# Mutating a nanobody against suppressor for copper-sensitivity C

The target is suppressor for copper-sensitivity C, a protein from Enterobacterales. Its binding site combines short strands, an acidic loop residue, neighbouring helices and a hydrophobic stretch near the amino terminus.

Target sequence: MKKILITFLLFFASAQVMAADPITPDQEQRAQKLIYDFLFNDPDSPRIGAKNPTLTLVVFTDYNCPYCKKFDPYLEKIVEKHPQVAVVFKFLPFRSESSLTAARDALTVWRSHPEQFMKFNETLMAKKGYHDDASIQEAQKRAGVNVSTPDDTSLVTVKRSLIIAEKLGIQGTPATLIGEGLLPGWVPFEQFDEMVTDALKNR

Starting nanobody sequence: QLQLVESGGGLVQAGGSMRLSCAASGSIIIYPFGWHRQAPGKQRELVAAIFSDSTIYDDSVKGRFTISRDNTKNTVYLQMNSLKVEDTAVYYCARQNGVIVPRYYWGQGTQVTVSS

In silico complex, binder last:
């Protein structure tokens, strides 16, 4: 997982980049607000944990990514351990077409049967290897949902996630926003917990 | 509250070596860090940056300077070899916060003076 490259986070000279860009300060502020609202305030993105969090983590993930499957169990664990923490899910279907199918079904489940989202998510992540139509349908059955046609909003949400990830320099999964930092890839739970704890102390 | 404390600066003869340290008050793993320098009458410029396993360097220091980190000590280093008089500057450690809107936290700086 250390092969995820997040190139724009290596630039410290934001004033130099902004000075070379012809967009106005007002246009830049509106773009930043749109990105913020999509990351933290999007009702169409699944979330778990605190209802009034002091820290919201944003995980960018893919149902066919092996390290995403390994990382996913940490998400429930972290919100159980820290009652003031919430986690928001963003899907980047990089691995295959079935990554997109699974993501759209998961987003449709969130909109129609939000209480079943985590069971569906867990079932999708628990399968080793890549999904196909049969394994996704089996995950629906196990979660007690039926998505015959994913809703149009699910595609819009995935497209926005891809655009926003590109703007943030996120080129792989998993990637996790933790406060004002970004965890690229996977780490052992103890290290993940330490990063969350440190972010909580800095709020 | 983040604190960045630079150390290791001083006077060194041209051709010599020096290591700067930046001790951070919290974890360094999820943040980009960099060393910047400002010579008298000049603008502050990036010297080197590190994030994850990636590093970048200004062309003027490539092959002479190395940025590194020790995650267990929450410390970022700048090893400076083959120093030149033009490397004379105040060196600042910086942490980049914010994925959407970058903000920079700066240390107090440490003077490096290279004599001929």
């Amino acid at each position: 997982m250390k092969k995820i490259l997040i190139t724009f986070l290596l630039f410290f000279a934001s004033a130099q980049v902004m000075a070379a860009d012809p967009i106005t300060p007002d246009q830049e502020q509106r773009a930043q607000k749109l990105i913020y609202d999509f990351l933290f305030n999007d009702p169409d993105s699944p979330r778990i944990g605190a209802k009034n969090p002091t820290l919201t983590l944003v995980v960018f993930t893919d149902y066919n990514c092996p390290y995403c499957k390994k990382f996913d169990p940490y998400l429930e664990k972290i919100v159980e351990k820290h009652p003031q923490v919430a986690v928001v899910f963003k899907f980047l279907p990089f691995r295959s077409e079935s990554s997109l199918t699974a993501a759209r079904d998961a987003l449709t489940v969130w909109r129609s049967h939000p209480e079943q989202f985590m069971k569906f998510n867990e079932t999708l992540m628990a399968k080793k290897g890549y999904h196909d139509d049969a394994s996704i349908q089996e995950a629906q059955k196990r979660a007690g949902v039926n998505v015959s046609t994913p809703d149009d909003t699910s595609l819009v949400t995935v497209k926005r996630s891809l655009i926003i990830a590109e703007k943030l320099g996120i080129q792989g999964t998993p990637a996790t926003l933790i406060g004002e930092g970004l965890l690229p890839g996977w780490v052992p739970f103890e290290q993940f917990d330490e990063m969350v704890t440190d972010a909580l102390k800095n709020r | 509250q983040l604190q960045l404390v630079e150390s290791g600066g001083g006077l060194v003869q041209a051709g010599g070596s020096m290591r700067l340290s930046c001790a951070a008050s919290g974890s360094i793993i999820i943040y980009p860090f960099g060393w910047h320098r400002q010579a008298p009458g000049k603008q502050r410029e990036l010297v080197a940056a590190i994030f994850s396993d990636s590093t970048i360097y200004d062309d003027s220091v490539k092959g002479r300077f190395t940025i590194s980190r020790d995650n267990t000590k929450n410390t970022v280093y700048l090893q400076m070899n083959s120093l030149k008089v033009e490397d004379t500057a105040v060196y600042y450690c910086a942490r980049q916060n914010g994925v959407i809107v970058p903000r920079y936290y700066w240390g107090q700086g440490t003077q490096v003076t290279v004599s001929s």

All structures and binding outcomes here are computed predictions, not measurements. Numbering runs sequentially along each chain, without an antibody scheme, and CDR1, CDR2 and CDR3 are the binder's recognition loops. Each design modifies the running best, initially the starting nanobody, and its mutations are carried forward only where stated.

## p.Asn97Tyr/p.Pro102His

The binder is changed at two CDR3 positions: Asn97, which hydrogen-bonds to target Glu180, and Pro102, which grazes target Ser14. What follows for predicted binding is severe impairment.

No reliable bound arrangement emerges. Tyrosine may crowd Glu180, or losing proline may relax the loop, but the paired mutations leave the cause open.

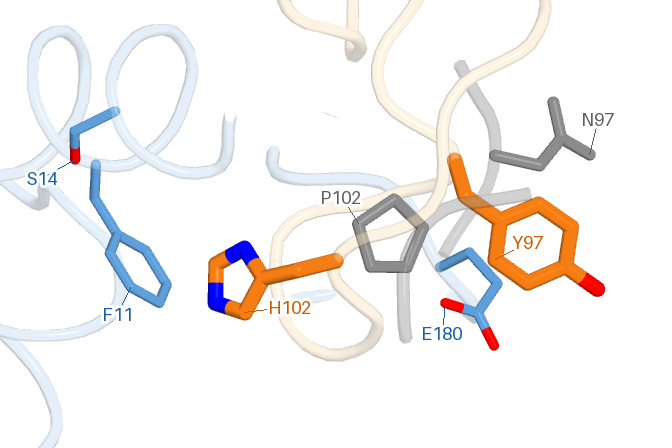
The p.Asn97Tyr/p.Pro102His mutations are shown with old side chains gray, new ones orange, and target Phe11, Ser14 and Glu180 blue. In every panel, a dashed line is a polar contact in that particular model; only those that persist from model to model count as bonds in the text.

## p.Val101Gly

Binder Val101, in CDR3, rests against target Gln32. With glycine in its place, the binder's hold is expected to loosen greatly.

The binder's placement becomes uncertain. Glycine removes the side chain and frees the backbone, so both packing and loop shape may suffer.

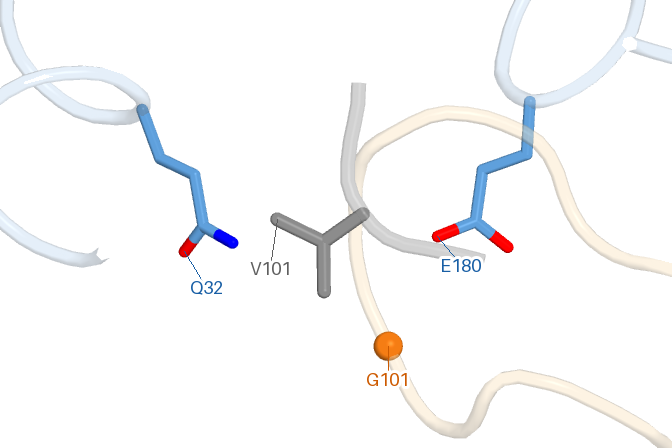
The p.Val101Gly variant is laid onto the earlier pose, beside target Gln32 and Glu180.

## p.Gln96Trp

In CDR3, Gln96 only brushes target Leu9, Phe11 and Phe12. Carrying p.Gln96Trp, the binder forms a modelled interaction far weaker than that of the running best.

There is no dependable complex to inspect. Hydrophobic neighbours suit tryptophan chemically, but its double ring may not fit.

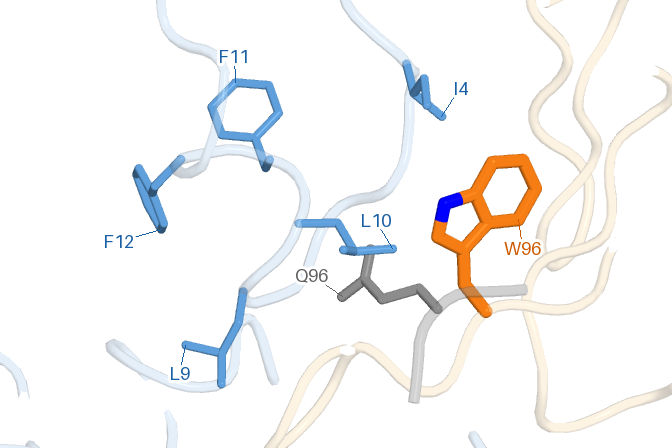
The p.Gln96Trp mutation appears with target Leu9, Leu10, Phe11 and Phe12.

## p.Asn97Val

Binder Asn97, the hydrogen-bond partner of target Glu180, becomes valine. Probably, by prediction, this leaves the binder holding about as tightly, and the running best stands.

Val97 scarcely reaches Glu180, while binder Pro32 and Phe51 gain contact with target Phe8. The hydrogen bond seems either dispensable or offset by that packing, so its loss alone is unlikely to explain the earlier double mutation.

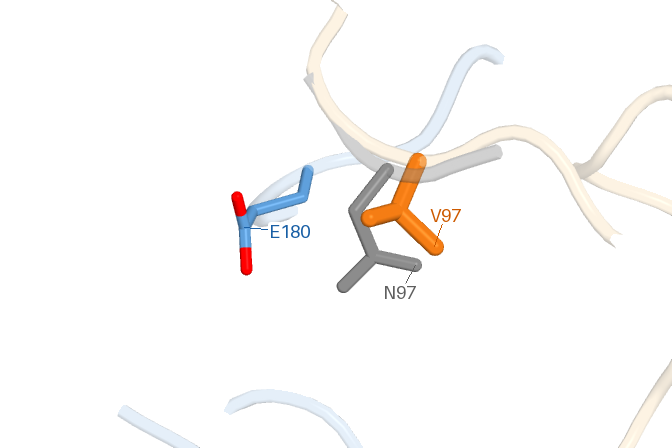
The p.Asn97Val mutation is shown beside target Glu180.

## p.Ile100Trp

Ile100 of CDR3 nestles against Gln32, Ile35, Tyr36 and Leu39 on a target helix. Predictions suggest that p.Ile100Trp may render the binder far less potent at binding.

The variant cannot be placed with confidence. Isoleucine presumably fills this mostly hydrophobic patch already, leaving little room for tryptophan.

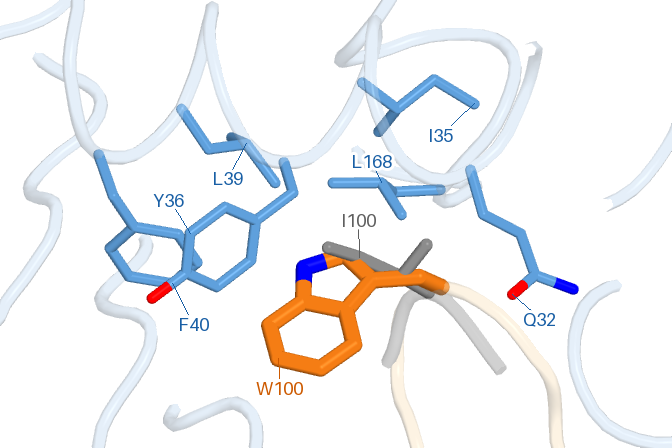
The p.Ile100Trp mutation appears among target Gln32, Ile35, Tyr36 and Leu39.

## p.Arg103Asn

The binder is changed by p.Arg103Asn, at a CDR3 residue that forms a salt bridge with target Glu180. What follows is a large loss of computed binding.

No trustworthy pose results. Asparagine is short and neutral, and probably cannot replace arginine's reach and attraction to the carboxylate.

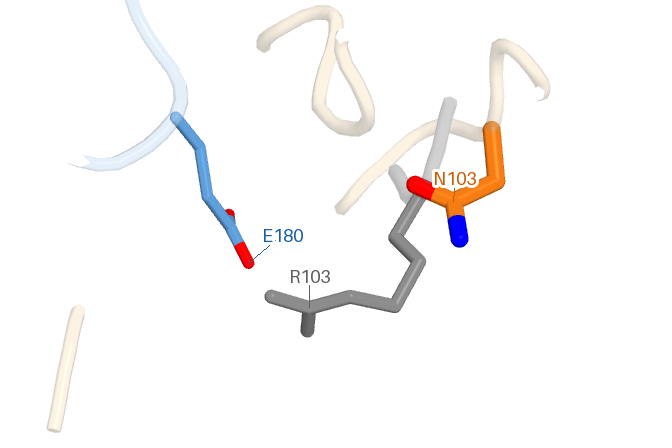
The p.Arg103Asn mutation is drawn with target Glu180.

## p.Ile30Arg

Ile30 of CDR1 lies against target Gly181, Leu182, Leu183 and Met195, sharing a backbone hydrogen bond with Leu182. Provided p.Ile30Arg is present, the binder's hold is predicted to loosen.

Arg30 keeps those contacts and adds a hydrogen bond to the backbone of target Ile178, while the pose shifts. Placing a charge among nonpolar groups likely costs more than the extra bond returns.

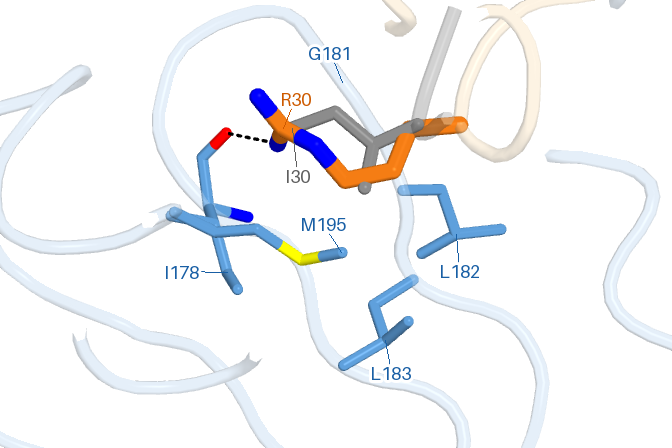
The p.Ile30Arg mutation appears with target Ile178, Gly181, Leu182, Leu183 and Met195.

## p.Ile30Lys

The same isoleucine, against the target's strand and Met195, now becomes lysine. Carrying it, the binder forms a predicted interaction much weaker than that of the running best.

This time no clear binding mode is found. Charge again seems unwelcome, and lysine has fewer hydrogen-bonding options than arginine to compensate.

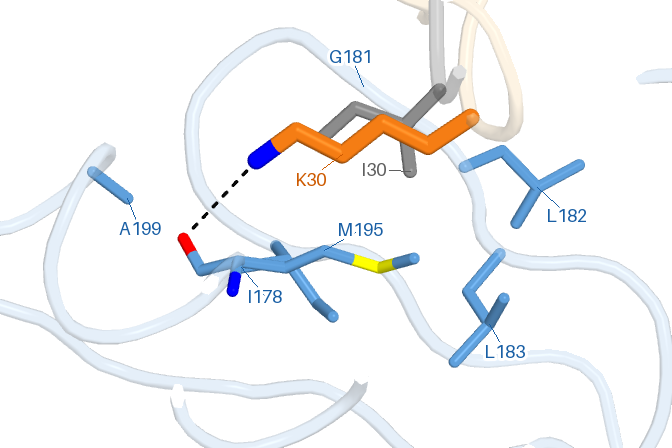
The p.Ile30Lys mutation is shown with target Ile178, Leu182, Leu183 and Met195.

## p.Pro32Leu

Pro32 of CDR1 leans on target Phe12. Probably, according to the modelling, p.Pro32Leu leaves the binder attached far less tightly.

Its new contacts are uncertain. Although leucine is hydrophobic, proline's compact ring may be needed to shape CDR1.

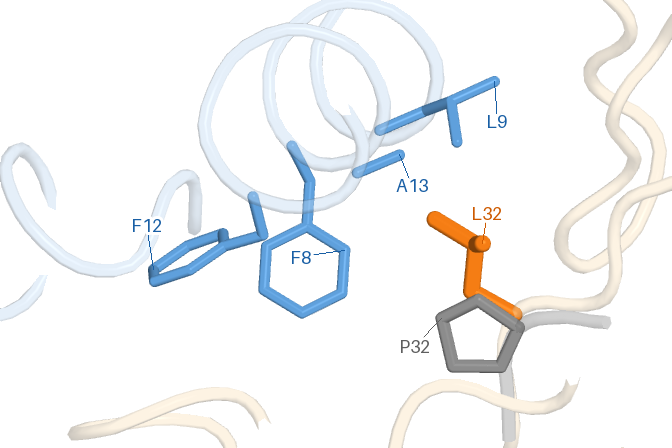
The p.Pro32Leu mutation appears near target Phe8, Leu9, Phe12 and Ala13.

## p.Tyr31Phe

Tyr31 of CDR1 sits against target Glu180 and Gly181. The p.Tyr31Phe mutation may render the binder more potent in predicted binding, and it joins the running best.

Phe31 touches the same residues, so contacts do not explain the gain. Possibly the tyrosine hydroxyl was partly buried without a good partner.

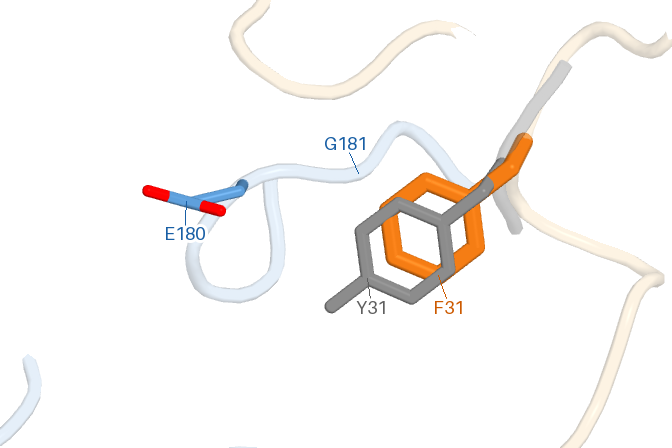
The p.Tyr31Phe mutation is drawn beside target Glu180 and Gly181.

## p.Val101Pro

The binder is changed by p.Val101Pro, where valine meets target Gln32. What follows for modelled binding is a steep decline.

No convincing complex forms. Proline restricts the backbone whereas glycine frees it, yet both fare badly, suggesting that the loop depends on valine's shape and conformational preferences.

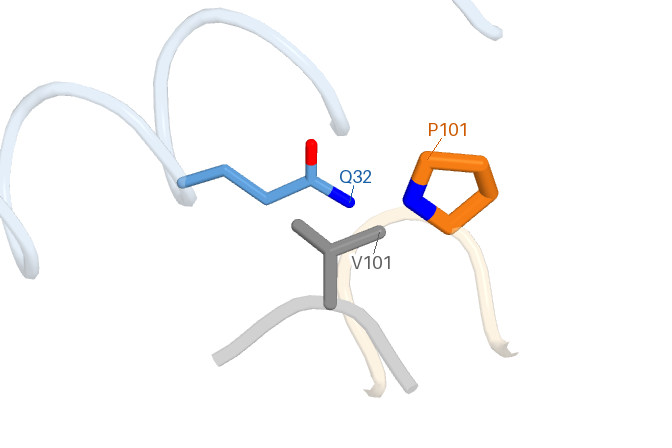
The p.Val101Pro variant is laid onto the earlier pose, next to target Gln32.

## p.Phe51Tyr

Phe51 of CDR2 presses against target Leu182 and Pro184. Once p.Phe51Tyr is present, the binder's grip is expected to slacken sharply.

The bound position is left in doubt. Tyrosine adds only a hydroxyl, which may clash or lose its surrounding water against this nonpolar surface.

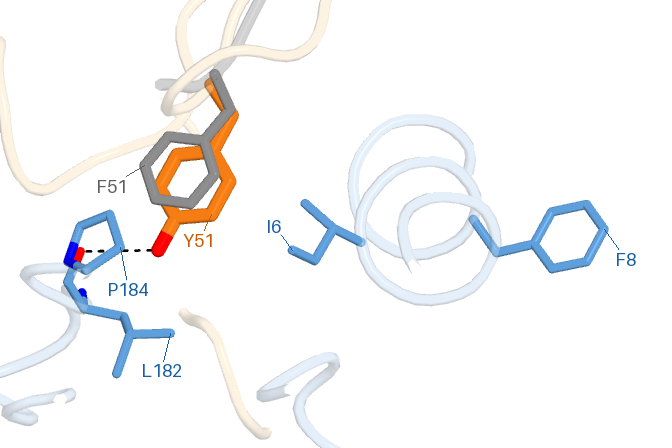
The p.Phe51Tyr mutation appears with target Ile6, Phe8, Leu182 and Pro184.

## p.Ile30Met

Binder Ile30, still contacting target Gly181 to Leu183 and Met195, becomes methionine. Carrying this mutation, the binder forms a computed interaction far stronger than that of the running best, which it replaces.

Met30 preserves these contacts and the backbone hydrogen bond, and also reaches target Ile178. The pose shifts, and binder Tyr104 gains packing against target Phe11. Methionine plausibly offers the flexible reach of arginine or lysine without their charge.

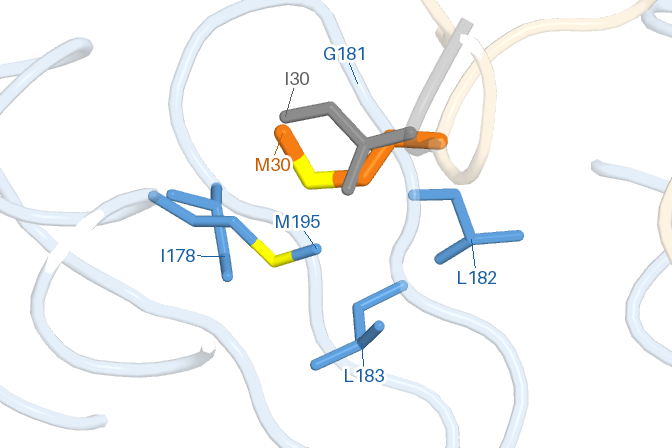
The p.Ile30Met mutation is shown among target Ile178, Gly181, Leu182, Leu183 and Met195.

## p.Ile29Leu

Ile29 of CDR1 touches target Met195. Probably, p.Ile29Leu leaves predicted binding about as tight, and isoleucine stays.

Leu29 contacts target Leu183 and Pro184 as well as Met195. Touching more residues need not help, and these similar side chains may simply be interchangeable here.

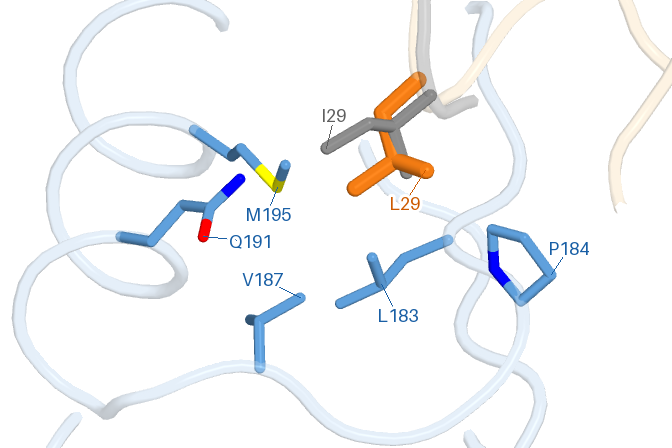
The p.Ile29Leu mutation appears with target Leu183, Pro184 and Met195.

## p.Phe33Met/p.Tyr104Leu

Phe33 of CDR1 has no consistent target contact, while Tyr104 of CDR3 rests on target Phe11. Together, p.Phe33Met/p.Tyr104Leu may render the binder more potent in modelled binding, and both are kept.

Met33 lightly touches Phe11, and Leu104 maintains the packing there. Slimmer side chains may accommodate the target's ring better, though neither mutation can be credited alone.

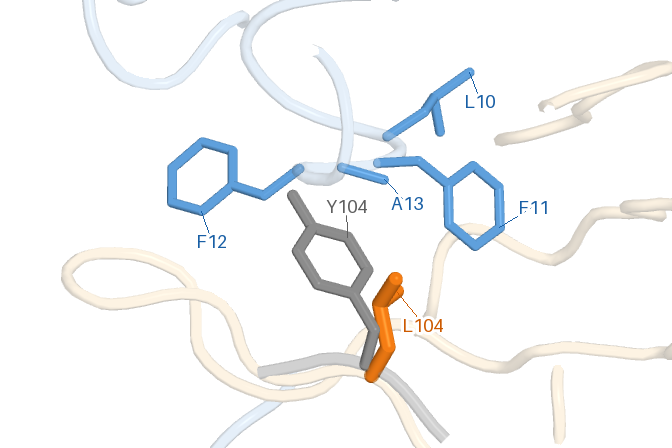
The p.Tyr104Leu mutation is drawn with target Leu10, Phe11, Phe12 and Ala13.

## What the target wants from a binder

The best design overall carries p.Ile30Met/p.Tyr31Phe/p.Phe33Met/p.Tyr104Leu. It has a confidently modelled interface and is predicted to bind far better than the starting nanobody.

Final sequence: QLQLVESGGGLVQAGGSMRLSCAASGSIIMFPMGWHRQAPGKQRELVAAIFSDSTIYDDSVKGRFTISRDNTKNTVYLQMNSLKVEDTAVYYCARQNGVIVPRLYWGQGTQVTVSS

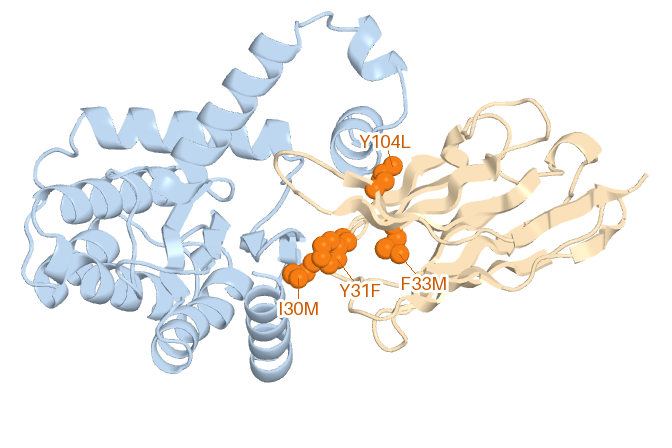
The final complex shows the target in pale blue, the binder in pale orange, and side chains that differ from the start as orange spheres.

Along target Ile178 to Pro184, the predictions favor nonpolar side chains: flexible methionine at binder position 30 and phenylalanine at 31 and 51. Backbone hydrogen bonds join binder Met30 to target Leu182 and binder Gly98 to target Glu180.

In CDR3, they favor branched Ile100 and Val101 against the target's helix, with the untested Val99 contacting target Leu168 and Leu177. Binder Arg103 is preferred over asparagine, although its salt bridge is not among the final contacts. Binder positions 29 and 97 tolerate leucine and valine, respectively.

Target Phe11 is cradled by binder His36, Leu46, Ala49, Ala94, Gln96 and Leu104, and the predictions favor pairing Leu104 with Met33. This contact deserves caution, because that stretch of the target resembles a signal peptide and may be absent from the mature protein.

On the binder, the predictions argue against positive charge at 30, a ring hydroxyl at 31 or 51, tryptophan at 96 or 100, leucine in place of Pro32, and glycine or proline at 101.